User: The target is a DUF1801 domain-containing protein from Enterococcus.

Target sequence: MYLHADNIDEYIELSYDSELLRKVIQIISSCFPKESPRYFDNGRTFSGIAFGKNPIPTADYEEAGLINIASQKSNISIYFYQFVNGENVFDDYVSRFPKSSVGKGCLRIKNVDFLEKHNEALASAIQSLDK

Starting binder: MSEEEEEEERRERLEVVEELQERLENVKEKMKEQGFSSDAKDALAHLRLEVEIFGDNFDDFDGFDAVAEELFEILERFERLVA

Predicted starting complex, target first:
């Protein structure tokens, strides 16, 4: 879901589940102790919350993070921007999550119960990134 | 636009996204077979993630056709490299 906001606080308020989004941000923030989350909007296809720096920036994703969080209609999506020899680093972690919640380099979190059940697996995946 | 016309447009957009994904997987297989560099493989993997994002958000933005055309142009460059 492409949400237009002016800042991170407004983006969180526009989310279908602001509490869930805040909890996801907190978990990821604990893995990025030297960085604050920031709002990112490429003006075309993506808006969300970014941590770190995208190691292979393209025109639409020049300001993206190593981790990018989007509020969709009914889930919070996390996109992992780290690749090794043509594979996304997150792909090593997909077996730790229900098959329906994972895609190519992404995790989709539908509610707080899901997040609580899988928070250790999520933290492990985030910790594995080369920050 | 009627509900039926909106559903048909969404179905057509999903088919475009699925075509991008299928062709990307074919390029990935060919790059592996031909022994492309890690940098080239990583560039393709990044495009694949951009297509994943495009598929997640395609209902929520204007200019679907323009973005799809750009993604196909990039994909076609990769396809020429492995041809």
């Amino acid at each position: 879901m492409y949400l237009h906001a002016d800042n991170i606080d407004e983006y969180i308020e526009l989310s279908y589940d602001s509490e869930l989004l805040r909890k996801v941000i907190q978990i990821i923030s604990s893995c990025f102790p030297k960085e604050s989350p920031r709002y990112f909007d490429n003006g075309r296809t993506f808006s969300g919350i970014a941590f770190g720096k995208n190691p292979i920036p393209t025109a639409d994703y020049e300001e993206a993070g190593l981790i990018n969080i989007a509020s969709q209609k009914s889930n919070i999506s996390i996109y992992f921007y780290q690749f090794v020899n043509g594979e996304n680093v997150f792909d090593d972690y997909v077996s730790r999550f229900p098959k329906s919640s994972v895609g190519k380099g992404c995790l989709r979190i539908k509610n707080v119960d899901f997040l609580e059940k899988h928070n250790e697996a999520l933290a492990s995946a985030i910790q594995s990134l080369d920050k | 636009m009627s509900e039926e016309e909106e559903e048909e447009e969404r179905r057509e957009r999903l088919e475009v996204v699925e075509e991008l994904q299928e062709r990307l997987e074919n390029v990935k297989e060919k790059m592996k077979e031909q022994g492309f560099s890690s940098d080239a493989k990583d560039a393709l993997a990044h495009l694949r993630l951009e297509v994943e994002i495009f598929g997640d958000n395609f209902d929520d933005f204007d200019g679907f056709d323009a973005v799809a055309e750009e993604l196909f142009e990039i994909l076609e460059r990769f396809e020429r490299l492995v041809a």

Advisor: None of these binders has been made or tested; all structures and outcomes are computed.

User: The first design changes the binder by S38D and E52L. S38 hydrogen-bonds to target N85, while E52 touches target K104 and C106 and salt-bridges R108. Does it gain or lose affinity?

Advisor: Neither; predicted affinity is conserved, so the start remains the running best. D38 rests against target N85, and L52 only grazes its neighbours. The lost hydrogen bond and salt bridge appear dispensable here.

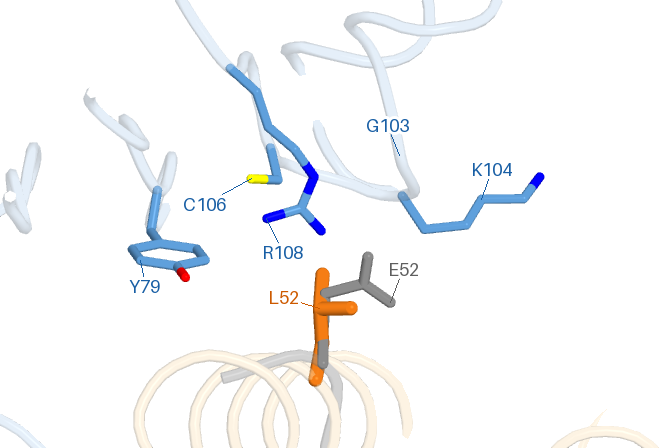
E52L with target Y79, K104, C106 and R108; the old side chain is gray, the new orange and target residues blue. In every panel, a dashed line is a polar contact in that particular model; only those that persist from model to model count as bonds in the text.

User: Binder K41 lies against target N85, and binder D60 contacts target M1 and Y2 and salt-bridges K73. Is the K41F, D60S design stronger or weaker?

Advisor: It is predicted to be weaker and is dropped. F41 hardly reaches target N85. S60 hydrogen-bonds to target Y2's backbone instead of M1's and gives up the salt bridge. Either change could be responsible.

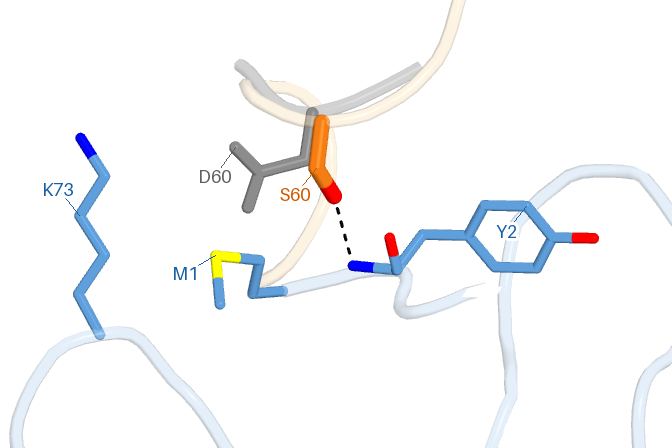
D60S beside target M1, Y2 and K73.

User: Binder E25 grazes target K104, and I53 nestles among target F46, Y61, Y79 and Y81. True or false: E25D with I53R strengthens binding.

Advisor: False; predicted binding is essentially unchanged, and neither is kept. D25 makes no lasting contact. R53 retains three aromatic partners and hydrogen-bonds to target Y61 and the T45 backbone, perhaps offsetting the cost of placing a charge there.

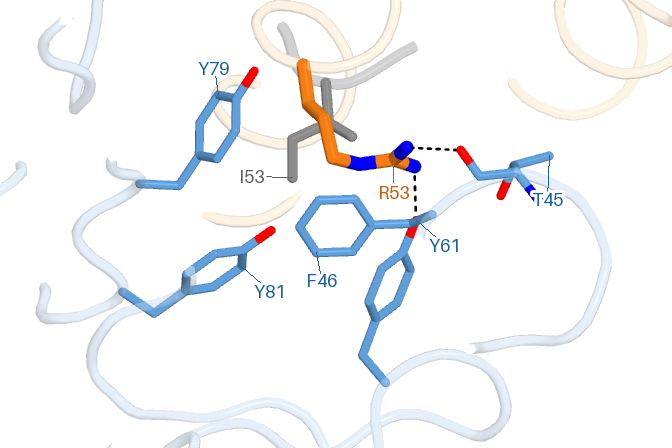
I53R among target T45, F46, Y61, Y79 and Y81.

User: Are K41W and I53M, at those same contacts with target N85 and the aromatic cluster, harmful or helpful?

Advisor: Harmful in the prediction, so both are discarded. M53 keeps all four aromatic partners, while W41 only skims target N85 and binder S38 loses its hydrogen bond. The resemblance to K41F suggests that rings fit position 41 poorly.

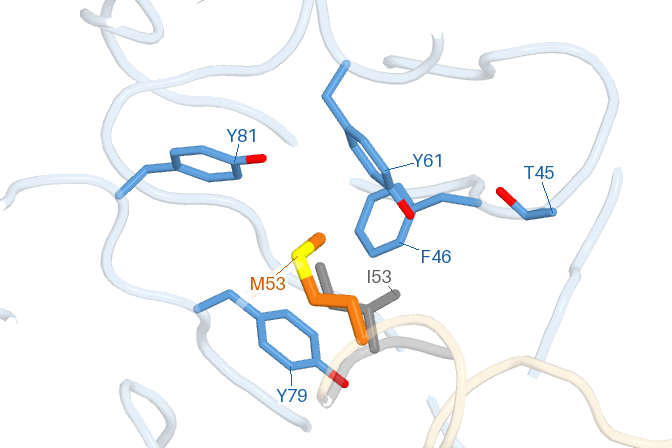
I53M among target F46, Y61, Y79 and Y81.

User: Binder H46 hydrogen-bonds to target N54 and I56 and touches T58, Y81 and F83; E52 pairs with target R108. Is binding worse or better with H46Y and E52Q?

Advisor: Neither; modelled binding holds level, and the start stays. Y46 largely reproduces histidine's contacts. Q52 trades the salt bridge for a hydrogen bond to target K104's backbone, again suggesting that this charge is optional.

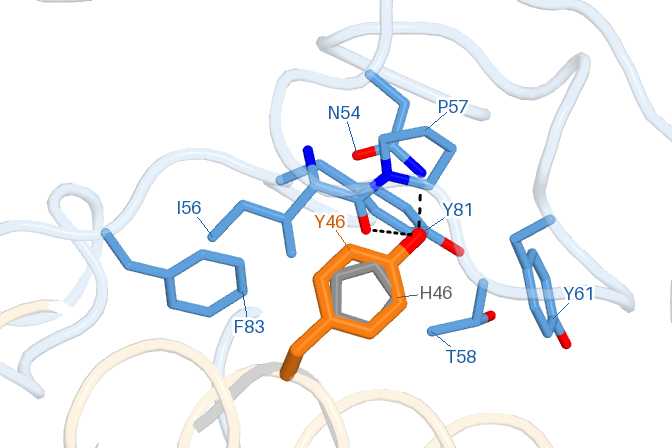
H46Y with target N54, I56, T58, Y81 and F83.

User: K41L and H46N alter the binder's contact with target N85 and that histidine network. Is affinity gained or lost?

Advisor: Predicted affinity rises, making this the running best. L41 still leans on target N85. The smaller N46 keeps target I56 and F83, including the I56 backbone hydrogen bond, and binder K32 gains a salt bridge to target E87. The helices may settle more comfortably, though neither change can be credited alone.

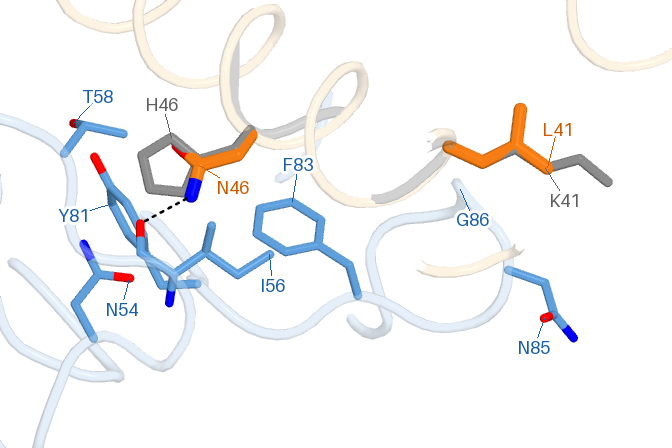
H46N and K41L with target I56, F83 and N85.

User: On that background, binder E50 hydrogen-bonds to target T58 and touches Y61, while E70 salt-bridges target R44 near the like-charged target D60. Do E50N and E70V make a stronger or weaker binder?

Advisor: A weaker one by prediction, so both glutamates stay. N50 keeps its partners and adds a hydrogen bond to target Y81, but V70 loses contact. Removing either negative charge could explain the decline.

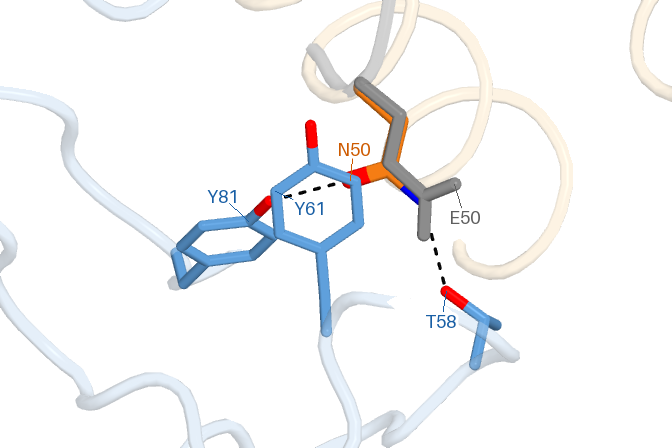
E50N near target T58, Y61 and Y81.

User: Binder D42 touches target F83 and hydrogen-bonds to the N85 and G86 backbone; binder D60 now has no stable partner. True or false: D42N with D60S strengthens binding.

Advisor: True, predicted binding improves, and both join the running best. N42 preserves aspartate's contacts without the charge. S60 meets target M1 and Y2, bonding to Y2's backbone, and binder N57 gains a hydrogen bond to target T45's backbone. Unlike earlier, D60S has no salt bridge to sacrifice, which may help, although D42N could also contribute.

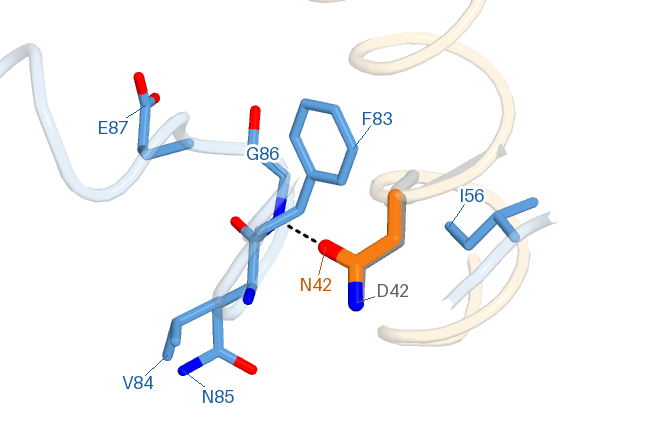
D42N against target F83, N85 and G86.

User: Neither Q21 in the binder's first helix nor G63 in its loop steadily touches the target. Are Q21M and G63N harmful or helpful?

Advisor: Harmful, as modelled, and neither is kept. The new side chains make no lasting contact either, yet binder N57 loses its packing on target M1 and its bond to T45. Replacing a flexible glycine may distort the loop; direct contacts offer no explanation.

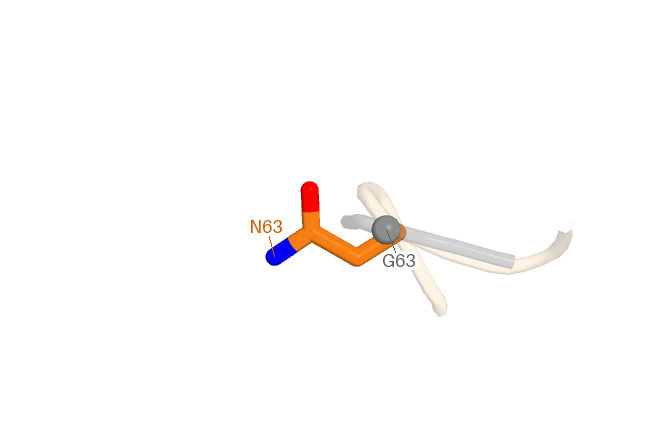
G63N, with no target residue close enough to draw.

User: Is binding worse or better when Q21M comes with E50L, replacing the glutamate that meets target T58 and Y61?

Advisor: Predicted binding is worse, and the pair is dropped. L50 still touches target Y61, but its hydrocarbon side chain cannot hydrogen-bond to T58, and binder I53 slips off target Y61. Both losses may contribute.

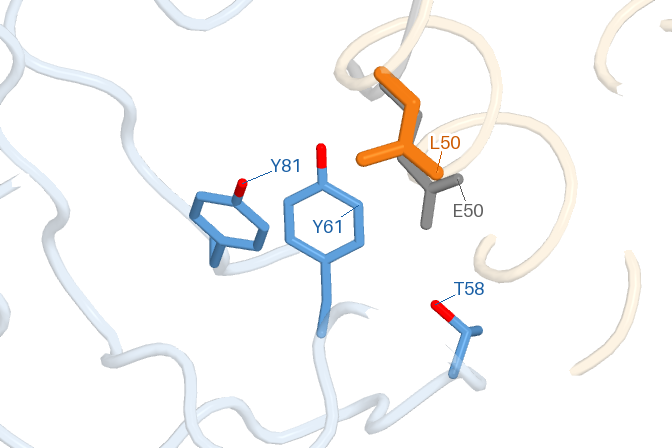
E50L near target T58, Y61 and Y81.

User: What about E50L at that same site with the loop change G63N? Does affinity rise or fall?

Advisor: It is predicted to fall, leaving the running best in place. L50 again lacks the bond to target T58, and N63 merely brushes target R44. Each change has already appeared in a poorer design, so their shares remain unclear.

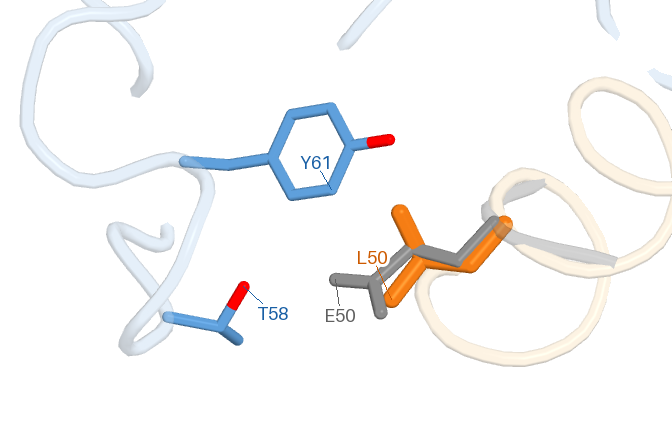
E50L beside target T58 and Y61.

User: Binder K28 salt-bridges target E87 near the positive K104, and binder F61 lies against target Y2 and T45. Is the K28H, F61L design stronger or weaker?

Advisor: Weaker in the prediction, so it is set aside. L61 keeps both partners, whereas H28 scarcely reaches target G86 and E87. The missing salt bridge is a plausible cause, though leucine may also fill the ring's space less well.

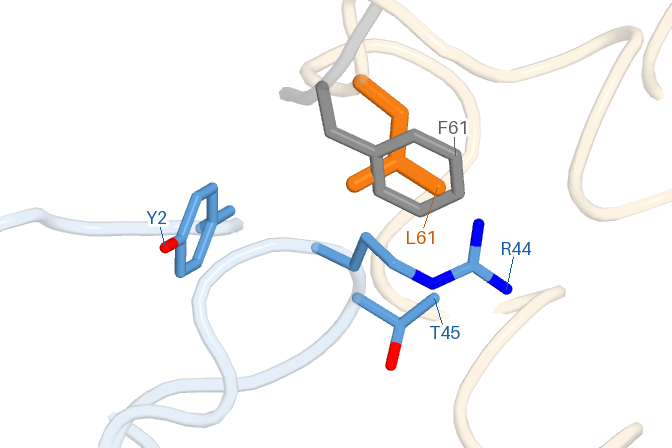
F61L with target Y2, R44 and T45.

User: Binder K32 also pairs with target E87, and E50 bonds to target T58. True or false: K32Y with E50F strengthens binding.

Advisor: False; predicted binding gets much weaker, and neither is kept. Y32 replaces the salt bridge with hydrogen bonds to target E87 and the N85 backbone. F50 touches target T45 and Y61 but loses T58. These neutral contacts seem a poor exchange for two charged side chains.

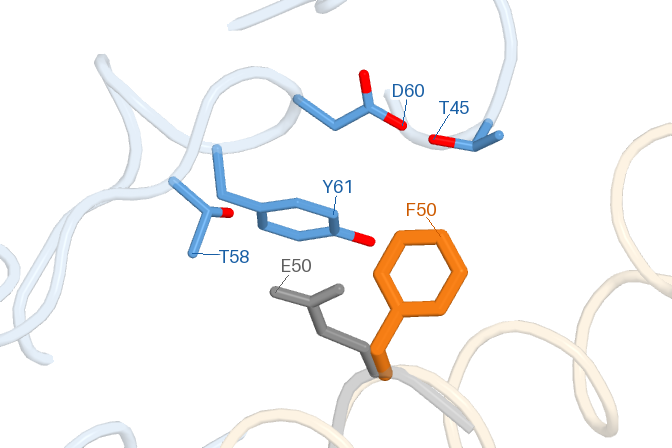
E50F among target T45, T58, D60 and Y61.

User: Binder L49 sits against target Y79, Y81, F83 and G105, while N57 hydrogen-bonds to target M1, T45 and Q72. Are L49P and N57H harmful or helpful?

Advisor: Very harmful, by prediction, and both are discarded. P49 reaches only target Y81 and F83. H57 touches target M1 and Y2 but loses the T45 and Q72 bonds. Proline, lacking a backbone amide hydrogen, probably also disrupts the binder's second helix.

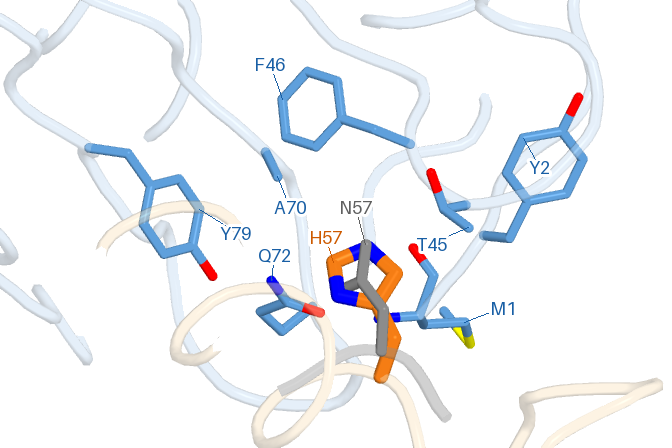
N57H with target M1, Y2, T45 and Q72.

User: Binder N42 holds the backbone of target N85 and G86, and N46 rests on target I56 and F83. Is binding worse or better with N42Y and N46W?

Advisor: Far worse, as computed, so the asparagines stay. Y42 lies on target I56 and F83 without those backbone bonds, while W46 spreads onto target T58, Y61 and Y81. Binder S38 and L41 also lose contacts with target N85, suggesting that the added bulk dislodges this loop.

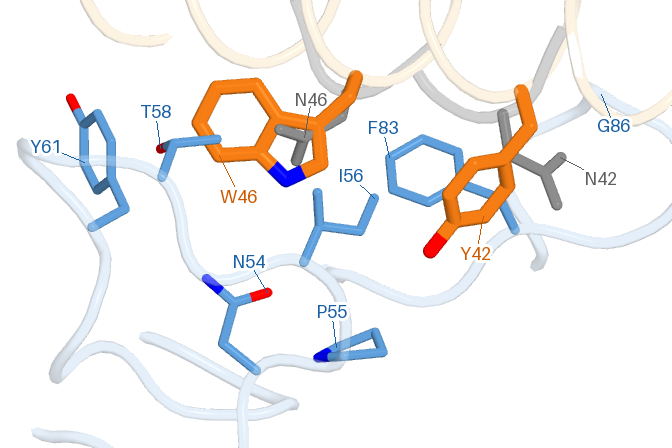
N46W and N42Y with target I56, T58, Y61, F83 and G86.

User: Binder E50 meets target T58 and Y61, and binder F61 rests on target Y2 and T45. Does the E50Y, F61Y design gain or lose affinity?

Advisor: It loses predicted affinity and is dropped. Y50 keeps both partners, including the hydrogen bond to target T58, while the binder's new Y61 loses target Y2. That lost contact may matter, or position 50 may need glutamate's charge as well as its hydrogen bond.

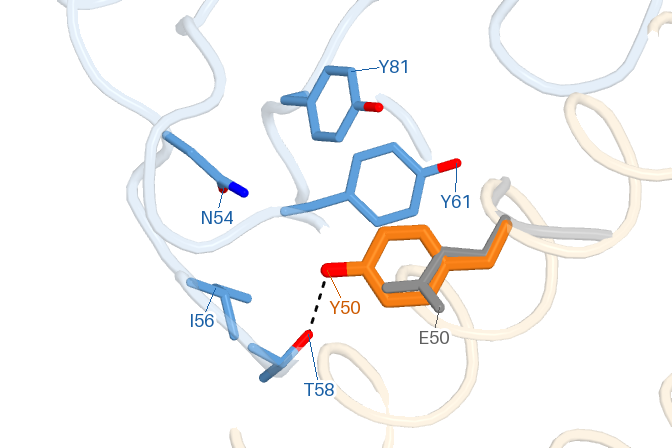
E50Y near target T58, Y61 and Y81.

User: Binder L49 spans target Y79, Y81, F83 and G105, and binder S60 bonds to target Y2's backbone. Is the L49A, S60A design stronger or weaker than the running best?

Advisor: Much weaker in the prediction, so neither is kept. A49 falls short of target Y79 and G105, and A60 touches target M1 and Y2 without the hydrogen bond. Proline at 49 loses the same two partners, suggesting that leucine's reach matters, though both designs carry a second change.

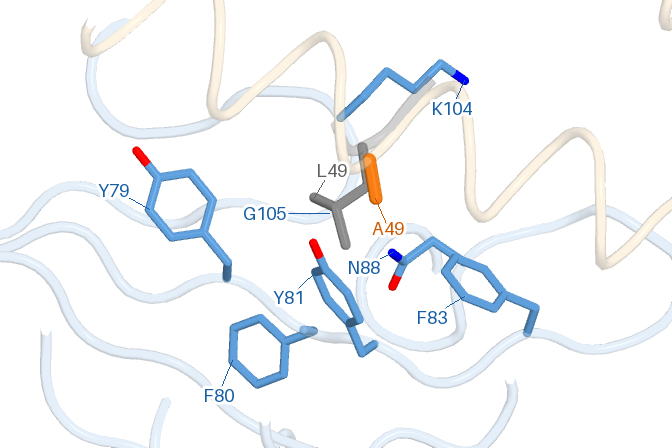
L49A with target Y79, Y81, F83 and G105.

User: Binder E52 and D56 both salt-bridge target R108, and D56 hydrogen-bonds to target Y79. True or false: E52Y with D56F strengthens binding.

Advisor: False; predicted binding weakens sharply, and both acids stay. Y52 hydrogen-bonds to target R108 and F56 leans against it, but neither balances its charge. Since earlier E52 replacements are tolerated, the likely problem is losing D56, or both acids together.

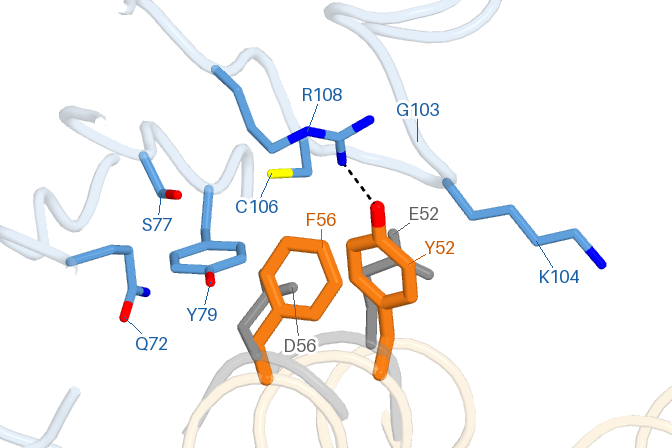
D56F and E52Y with target Y79, G103, C106 and R108.

User: Binder S38 hydrogen-bonds to target N85, and binder E50 to target T58. Are S38A and E50Q harmful or helpful?

Advisor: They are predicted to be harmful, and the running best stands. A38 touches target N85 but cannot supply serine's hydrogen bonds. Q50 keeps glutamate's partners without its charge, and binder I53 loses target F46. Either the missing hydroxyl or the missing charge could account for the decline.

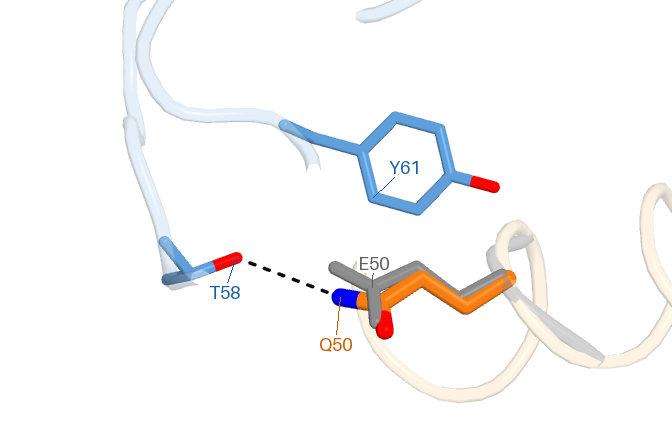
E50Q beside target T58 and Y61.

User: Which design is best overall?

Advisor: The one carrying K41L, D42N, H46N and D60S. It is predicted to bind far better than the start, and its interface is modelled with confidence.

Final binder: MSEEEEEEERRERLEVVEELQERLENVKEKMKEQGFSSDALNALANLRLEVEIFGDNFDSFDGFDAVAEELFEILERFERLVA

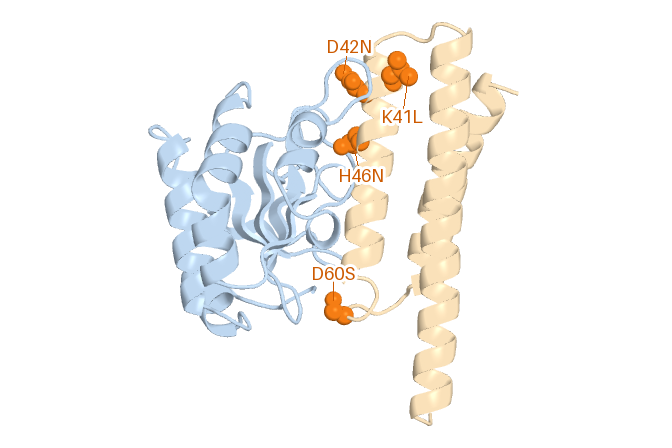
The final complex, with the target pale blue, the binder pale orange and the side chains that differ from the start as orange spheres.

User: What does this target want from a binder?

Advisor: The predictions favor a helix that sets binder L49 and I53 against the target's aromatic patch of F46, Y61, Y79, Y81 and F83. Leucine's reach seems important at 49, while 53 also tolerates arginine. Around that core they favor compact polar side chains: binder S38 and N42 bonding to the target's N85 loop with L41 alongside, N46 on target I56 and F83, and N57 and S60 holding the target's N-terminus.

They also favor acids at binder 50, by target T58, and at 56, by target R108, plus lysines at binder 28 and 32 facing target E87. Every design that replaces E50 fares worse, whereas E52 appears replaceable while D56 remains.

They disfavor rings at binder 41, large aromatics at 42 and 46 together, proline or alanine at 49, and removing both acids beside target R108. Because the changes all come in pairs, each single-position preference remains an inference.